# Shaping a nanobody against a virion structural protein

The target is a virion structural protein from a bacterial source, and the sequence used here may be just one domain of it.

Target sequence: MATIFKNKVINNVGTQPIDIIETNSATRATVIGLSLTNLTDSFVYVSVLLKDDTSVTGHYIKDTLLPANTSLRVVATGEKLIVAPDNCVQVVASTDDAVDAVASYVEIV

The site is a face of strands, including the target's Tyr45, Leu49, Lys51, Ser55 to Thr57, His59 and Val92. Around it lie loops bearing Thr15 to Pro17, Lys62, Asp63 and Ser94 to Asp96.

The binder is a 114-residue nanobody. Starting sequence: QVQLVESGGGLVQVGGSLRLSCVVSGSVSNLDYMGWYRQAPGKRREMVADISSDGNPIYAGSVKGRFTISRDNAKKTSYLQMNNVKPEDTGVYYCRLYSNNYYWGQGTQVTVSS

Backbone model:
Amino acid sequence: MATIFKNKVINNVGTQPIDIIETNSATRATVIGLSLTNLTDSFVYVSVLLKDDTSVTGHYIKDTLLPANTSLRVVATGEKLIVAPDNCVQVVASTDDAVDAVASYVEIV
Amino acid sequence: QVQLVESGGGLVQVGGSLRLSCVVSGSVSNLDYMGWYRQAPGKRREMVADISSDGNPIYAGSVKGRFTISRDNAKKTSYLQMNNVKPEDTGVYYCRLYSNNYYWGQGTQVTVSS
């Protein structure tokens, strides 16, 4: 069993959901930070989804307003988002190529 | 298999009106969120409107007050009423469904002419 500190950056979050964190049957993770930044001069809506091991997907946040040139800390101080085996965390925005996503997480193998 | 079919696109004069429809076919567990997106030539695809299962809409700032999204759950259909159209409204309009996953239609062309 190994504990691995990881990060992930997606710099072109758009209208198609993108997997930012994915686990297989042998791994699990704890998200300790997730930041979404609107790089455009217009507001956008952002969403974060979790897909569990039965392929059911739910919104951790849904269509949250993100003003121009600002950031949202989705997983912040003291909060943890558990990513069980065979799970996926996805990010999506209301406008293509609008949002940077930065995640910090701990993976256990 | 889930399919989304858009209809109602075409040529419309500046200041005119057009109504788009999107019919969902196939087996879905529920129709949580239905939305409309557009992509103009050389531009990024962007949300136009989205409507929850309870009928609560959100709109892009550029269309608020001119466009209205609605849905008919019995017919598995969403509508986009486009009023007072402008040249910048020209583009391919895509419907999107959220039902455990996101599904997209093939798109319908809307062209605003002067």

Every structure and outcome here is a computer prediction, not a measurement. Residues are numbered sequentially along each chain, without an antibody numbering scheme. All changes are to the binder, and each variant is built on the running best, initially the starting design.

## Tyr33Arg and Asn101Asp

Consider Tyr33Arg with Asn101Asp. Tyr33, in CDR1, packs against the target's His59 and Lys62, while Asn101, in CDR3, grazes its Lys51 and Thr57. Predicted affinity is sharply lowered, and no reliable pose emerges. Arginine may be repelled by Lys62, though this variant cannot separate the two changes.

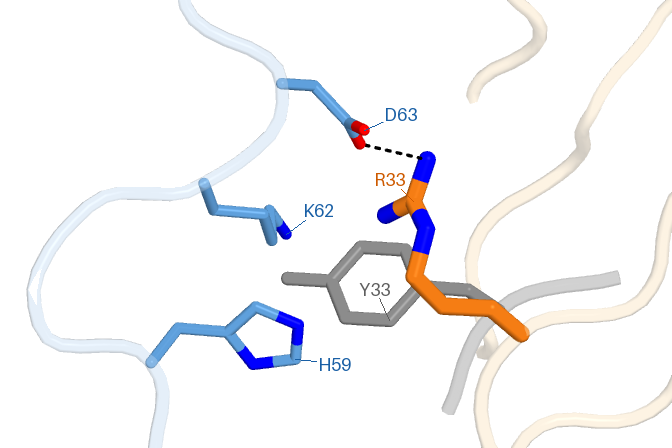
Tyr33Arg near His59, Lys62 and Asp63, with the old side chain gray, the new one orange and target residues blue. Each close-up shows one of several predicted models, with close polar atoms joined by dashes; the text goes by what most predictions agree on, which may be fewer bonds.

## Ile58Trp

Ile58, in CDR2, rests on the target's Tyr45 and Asp63. Against the running best, the Ile58Trp variant loses on predicted affinity. Its placement is uncertain, perhaps because the rigid indole is too bulky here.

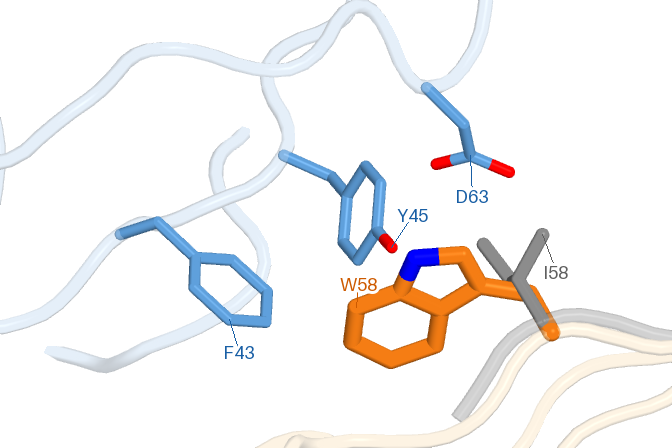
Ile58Trp, overlaid on the earlier pose, beside the target's Phe43, Tyr45 and Asp63.

## Tyr33His

Tyr33His puts a smaller ring where tyrosine meets the target's His59 and Lys62, and predicted affinity falls. The model finds no convincing pose. Histidine may give up tyrosine's packing without offering a good substitute.

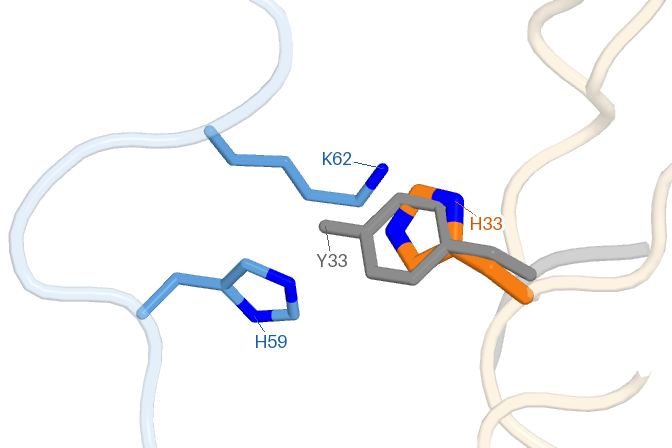
Tyr33His with the target's His59 and Lys62.

## Ile58Met and Asn101Asp

Ile58 lies against the target's Tyr45 and Asp63, and Asn101 brushes its Lys51 and Thr57. Given Ile58Met and Asn101Asp, the binder is predicted to bind better.

Met58 keeps the same partners, while Asp101 forms a salt bridge with Lys51. Elsewhere, the binder's Arg96 no longer sits near the like charge of the target's Lys62, and its framework sheds a little contact. The salt bridge is a plausible source of the gain, but neither change is isolated. Both carry forward.

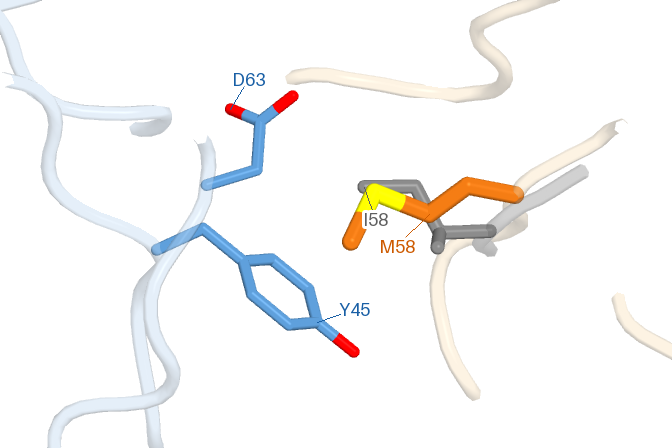
Ile58Met against the target's Tyr45 and Asp63.

## Met58Asn and Asn100Met

Met58 packs against the target's Tyr45 and Asp63. Asn100, in CDR3, touches the target's Val56 and hydrogen-bonds to Thr57 and the Ser55 backbone. Together, Met58Asn and Asn100Met yield a much looser predicted binder, with no dependable pose. Each reverses the character of its position, so lost packing, lost hydrogen bonds or both could be responsible.

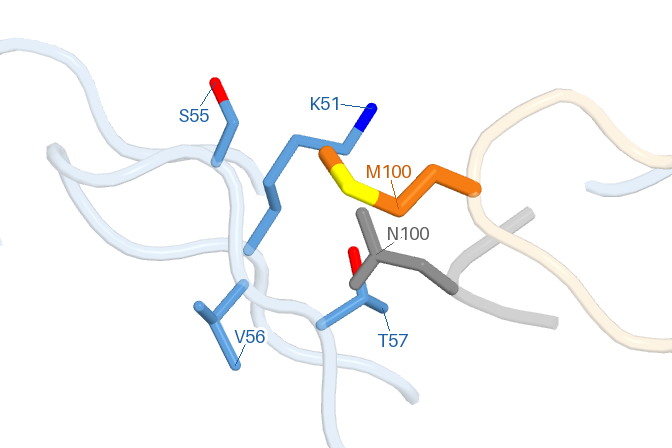
Asn100Met, overlaid on the earlier pose, near the target's Lys51 and Ser55 to Thr57.

## Tyr33Asn

Consider Tyr33Asn, which replaces a ring now leaning on the target's Lys62 alone. Predicted affinity is greatly raised.

Asn33 hydrogen-bonds to Lys62, and the lysine's salt bridge switches from the binder's Asp50 to its Asp32. The binder's Tyr37 and Glu46 also gain packing on the target's Ser94 and Thr95, respectively. A small, neutral amide probably lets the lysine settle into a better polar arrangement. Asn33 joins the running best.

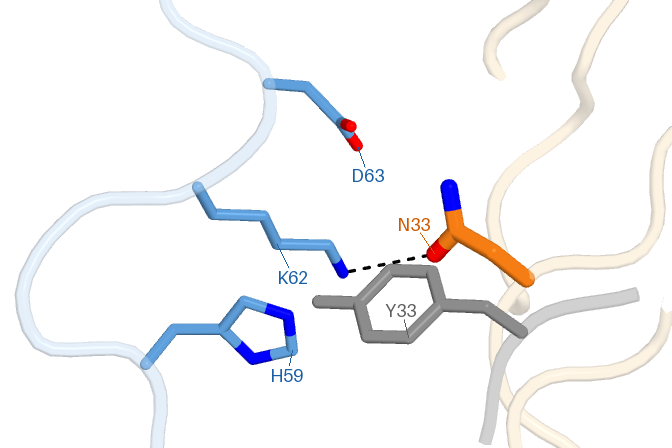
Tyr33Asn beside the target's His59, Lys62 and Asp63.

## Asp101Tyr

Asp101 pairs with the target's Lys51. The Asp101Tyr variant loses heavily on predicted affinity. Tyrosine only skims the target's Ser55, and new packing between the binder's Trp104 and the target's Gln16 does not compensate. This single change suggests that the salt bridge matters.

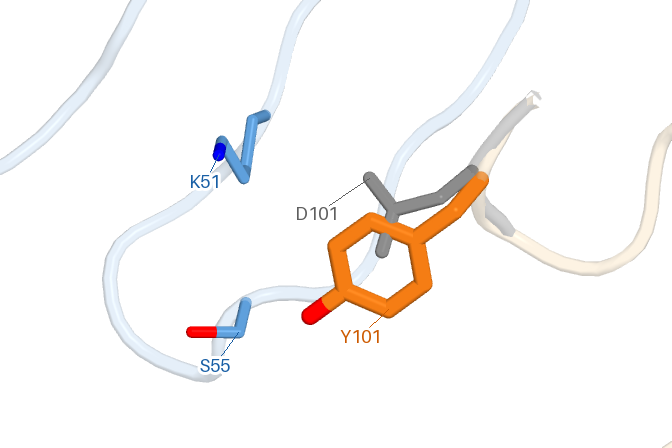
Asp101Tyr near the target's Lys51 and Ser55.

## Asn100His and Tyr102Trp

Asn100 hydrogen-bonds to the target's Ser55 and Thr57, while Tyr102, also in CDR3, covers its Pro17, Leu49 and Val92. With Asn100His and Tyr102Trp, predicted affinity falls steeply. No pose is trustworthy, and either larger side chain could crowd the loop off the strands.

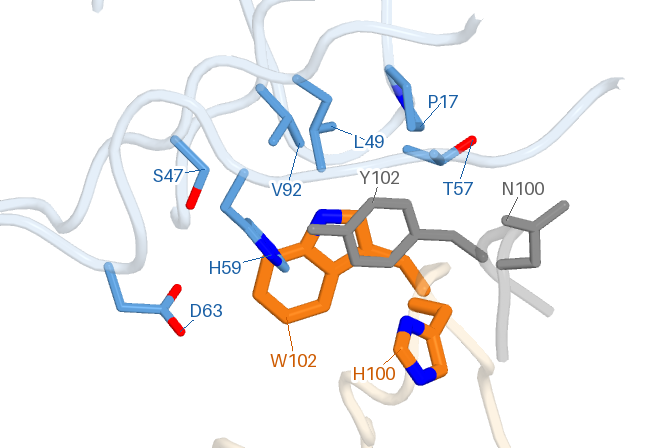
Tyr102Trp and Asn100His with target residues including Pro17, Leu49, Thr57 and Val92.

## Asn33Glu and Met58Ile

Asn33 hydrogen-bonds to the target's Lys62, and Met58 contacts its Tyr45 and Asp63. If given Asn33Glu and Met58Ile, the binder is expected to bind far worse.

Glu33 makes a salt bridge with Lys62 but also approaches the negative Asp63. Ile58 retains methionine's partners, and the binder's Tyr102 loses the target's Leu49. Repulsion may outweigh the new bridge, although isoleucine could share the blame.

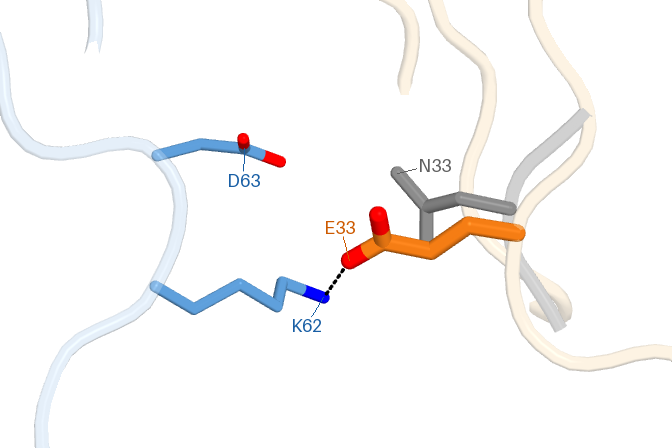
Asn33Glu with the target's Lys62 and Asp63.

## Tyr98His and Tyr102Asn

In CDR3, Tyr98 packs against the target's Leu49 and His59 and hydrogen-bonds to its Thr57. Tyr102 sits on the target's Pro17, Leu49 and Val92. Tyr98His with Tyr102Asn yields a far weaker predicted binder that the model cannot place reliably. Smaller polar residues probably cover this hydrophobic patch poorly.

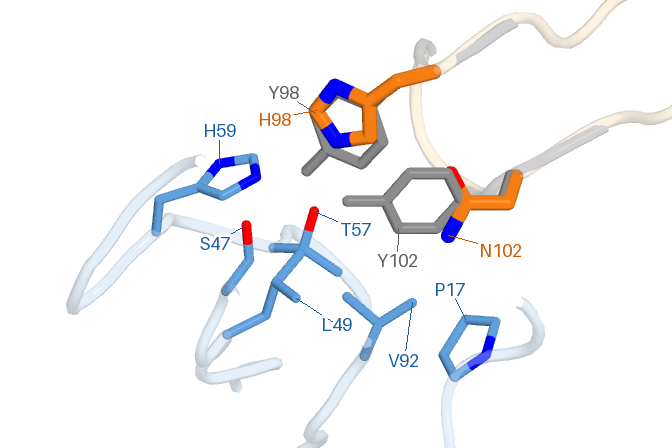
Tyr98His and Tyr102Asn, overlaid on the earlier pose, near the target's Pro17, Leu49, His59 and Val92.

## Asn100Pro

Consider Asn100Pro, where asparagine holds the target's Ser55 to Thr57 stretch through both side chain and backbone. Predicted affinity is greatly lowered, and the pose becomes uncertain. Proline has neither a side-chain amide nor a backbone NH, so it likely cannot reproduce those hydrogen bonds.

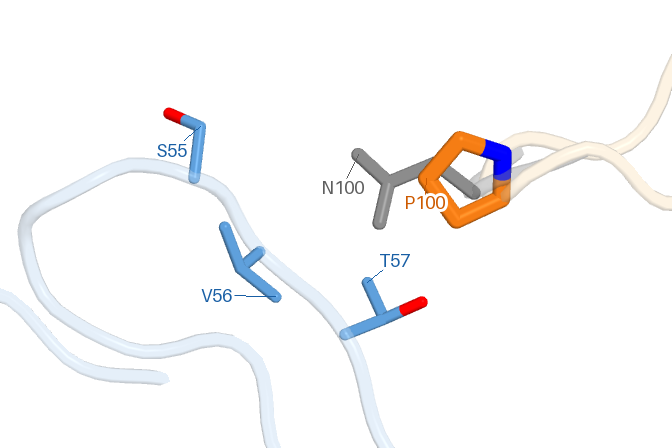
Asn100Pro, overlaid on the earlier pose, by the target's Ser55, Val56 and Thr57.

## Asn100Arg and Tyr102Trp

Asn100Arg replaces the amide bonded to the target's Ser55 and Thr57, and Tyr102Trp enlarges the ring on its Pro17, Leu49 and Val92. The variant loses by a wide margin on predicted affinity, without a credible pose. Arginine donates hydrogen bonds but may be too long, and tryptophan's share is unknown.

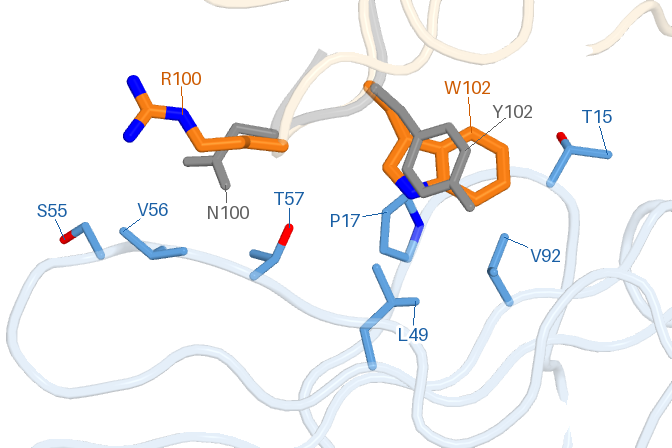
Tyr102Trp and Asn100Arg, overlaid on the earlier pose, near the target's Pro17, Leu49, Ser55 and Thr57.

## Asn33His and Met58Leu

Asn33His alters the hydrogen-bond partner of the target's Lys62, while Met58Leu branches the side chain on its Tyr45 and Asp63. Predicted affinity drops sharply.

Leu58 keeps those contacts, but His33 merely rests against Lys62. The lysine loses its bridge to the binder's Asp32 and again has the binder's Arg96 nearby, and the binder's Tyr37 leaves the target's Ser94. Disruption around Lys62 is a likely cause, though leucine may contribute.

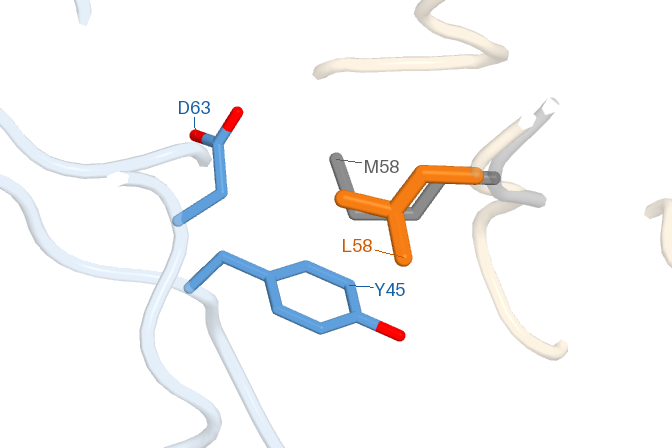
Met58Leu against the target's Tyr45 and Asp63.

## Pro57Thr and Tyr98Phe

The binder's Pro57, in CDR2, has no lasting target contact. Its Tyr98 lies on the target's Leu49 and His59 and hydrogen-bonds to the target's Thr57. Given Pro57Thr and Tyr98Phe, the binder is expected to bind better.

The new threonine makes no lasting contact either. Phe98 keeps the ring's packing and now packs against the target's Thr57 too, so the hydroxyl looks dispensable. The gain could come from that fit or from an indirect effect on CDR2. Both changes carry forward.

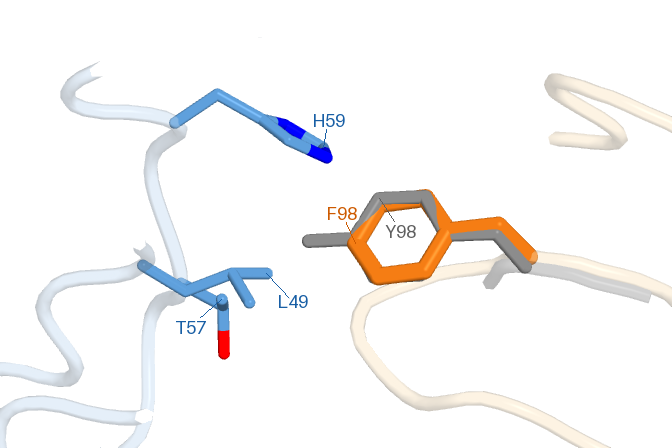
Tyr98Phe among the target's Leu49, Thr57 and His59.

## Asn100Asp

Asn100 hydrogen-bonds to the backbone of the target's Ser55 and Thr57 and packs against its Val56 and Thr57. Asn100Asp, nearly identical in shape, yields a much looser predicted binder.

Only the residue's own backbone bond to the target's Thr57 survives, and the binder's Phe98 slips off the target's Leu49. Asparagine probably donates hydrogen bonds to backbone carbonyls, which a carboxylate cannot do.

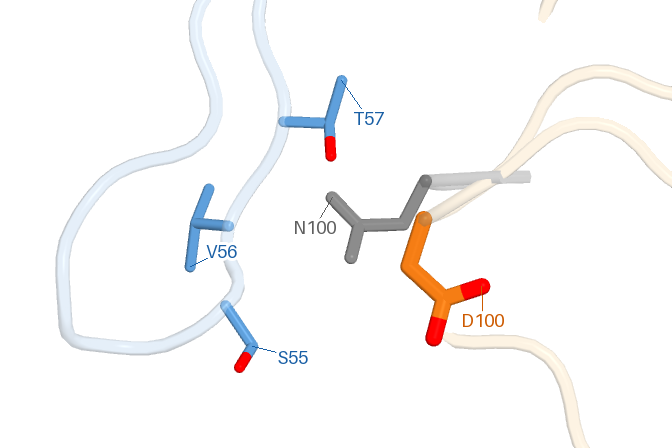
Asn100Asp beside the target's Ser55, Val56 and Thr57.

## Met58Leu and Tyr102Arg

Consider Met58Leu, against the target's Tyr45 and Asp63, together with Tyr102Arg, over its Pro17, Leu49 and Val92. Predicted affinity is sharply lowered, with no settled pose. A charge on that nonpolar patch is the likelier culprit, since another Leu58 variant did dock.

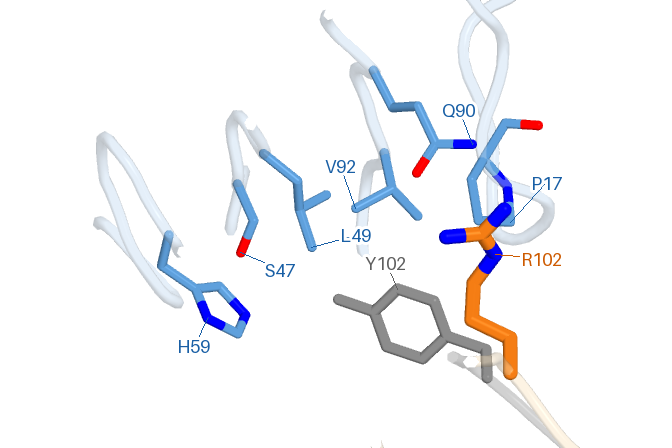
Tyr102Arg, overlaid on the earlier pose, near the target's Pro17, Leu49 and Val92.

## Phe98Leu and Tyr102Ser

Phe98 and Tyr102 share the target's Leu49, with the former also touching its Thr57 and His59 and the latter its Pro17 and Val92. The Phe98Leu, Tyr102Ser variant loses heavily on predicted affinity and lacks a reliable pose. Removing both rings probably leaves too little surface for packing.

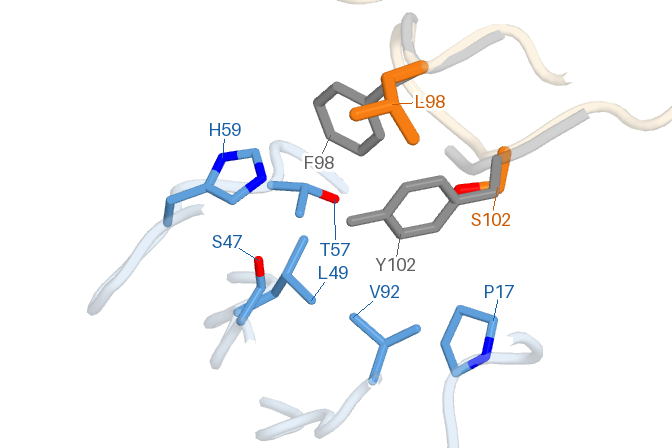
Phe98Leu and Tyr102Ser, overlaid on the earlier pose, near the target's Pro17, Leu49, His59 and Val92.

## Tyr59Ser and Tyr102Arg

The binder's Tyr59, in CDR2, only grazes the target's Phe43 and Tyr45, whereas Tyr102 lies on its Pro17, Leu49 and Val92. With Tyr59Ser and Tyr102Arg, predicted affinity falls steeply and the placement is unclear. Arg102 is common to this and an earlier failed pair, which points toward it without clearing Ser59.

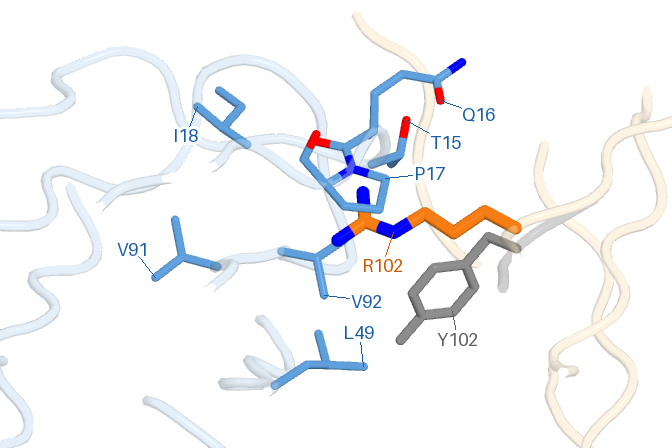
Tyr102Arg, overlaid on the earlier pose, with target residues including Thr15, Pro17, Leu49 and Val92.

## Asn33Tyr and Met58Leu

Asn33 hydrogen-bonds to the target's Lys62, and Met58 meets its Tyr45 and Asp63. If given Asn33Tyr and Met58Leu, the binder is predicted to bind worse.

Leu58 keeps the same partners, Tyr33 packs against the target's His59 and Lys62, and the lysine's salt bridge returns from the binder's Asp32 to Asp50. The binder's Tyr102 and Trp104 gain hydrogen bonds to the target's His59 and Gln16, respectively. These apparently do not repay the loss of the Asn33 arrangement, though leucine's effect remains unseparated.

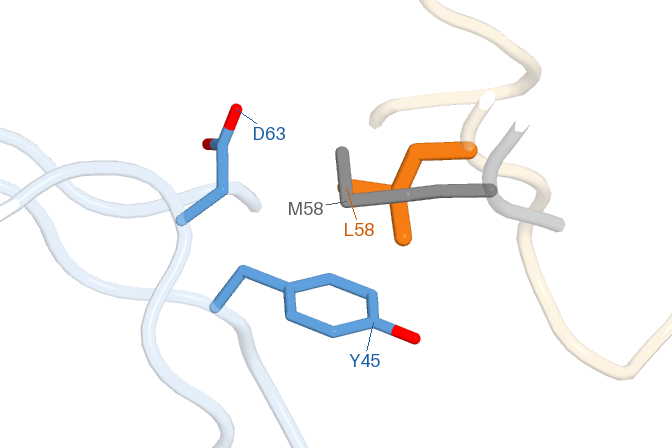
Met58Leu next to the target's Tyr45 and Asp63.

## The best design

The best design carries Tyr33Asn, Pro57Thr, Ile58Met, Tyr98Phe and Asn101Asp. It is predicted to bind far better than the start, with a confidently modelled interface.

Final sequence: QVQLVESGGGLVQVGGSLRLSCVVSGSVSNLDNMGWYRQAPGKRREMVADISSDGNTMYAGSVKGRFTISRDNAKKTSYLQMNNVKPEDTGVYYCRLFSNDYYWGQGTQVTVSS

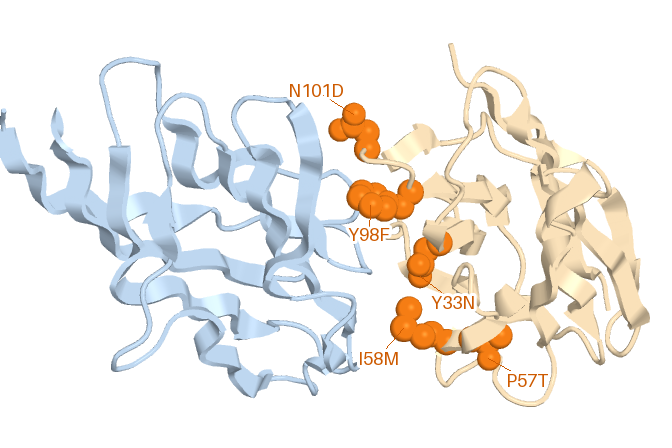
The final complex, with the target pale blue, the binder pale orange and side chains that differ from the start as orange spheres.

## What this target wants

The predictions favor a CDR3 matched closely to the target's strands. Binder position 100 wants asparagine for the backbone of the target's Ser55 and Thr57, and position 101 wants aspartate for its Lys51. Phenylalanine at 98 and tyrosine at 102 suit the patch around the target's Leu49. Every variant replacing Tyr102 fares far worse, though each includes another change.

At the target's Lys62, the predictions favor a small, neutral asparagine at binder position 33 beside Asp32. Methionine at 58 suits the target's Tyr45 and Asp63, but its edge over isoleucine or leucine is never isolated. Framework residues Tyr37, Arg44 to Met47 and Trp104, left unchanged throughout, complete the interface around the target's Thr15, Tyr45 and Ser94 to Asp96.

The predictions argue against rings or charges at 33, tryptophan at 58, replacing Asn100, losing the acid at 101, and shrinking or charging the aromatic pair at 98 and 102.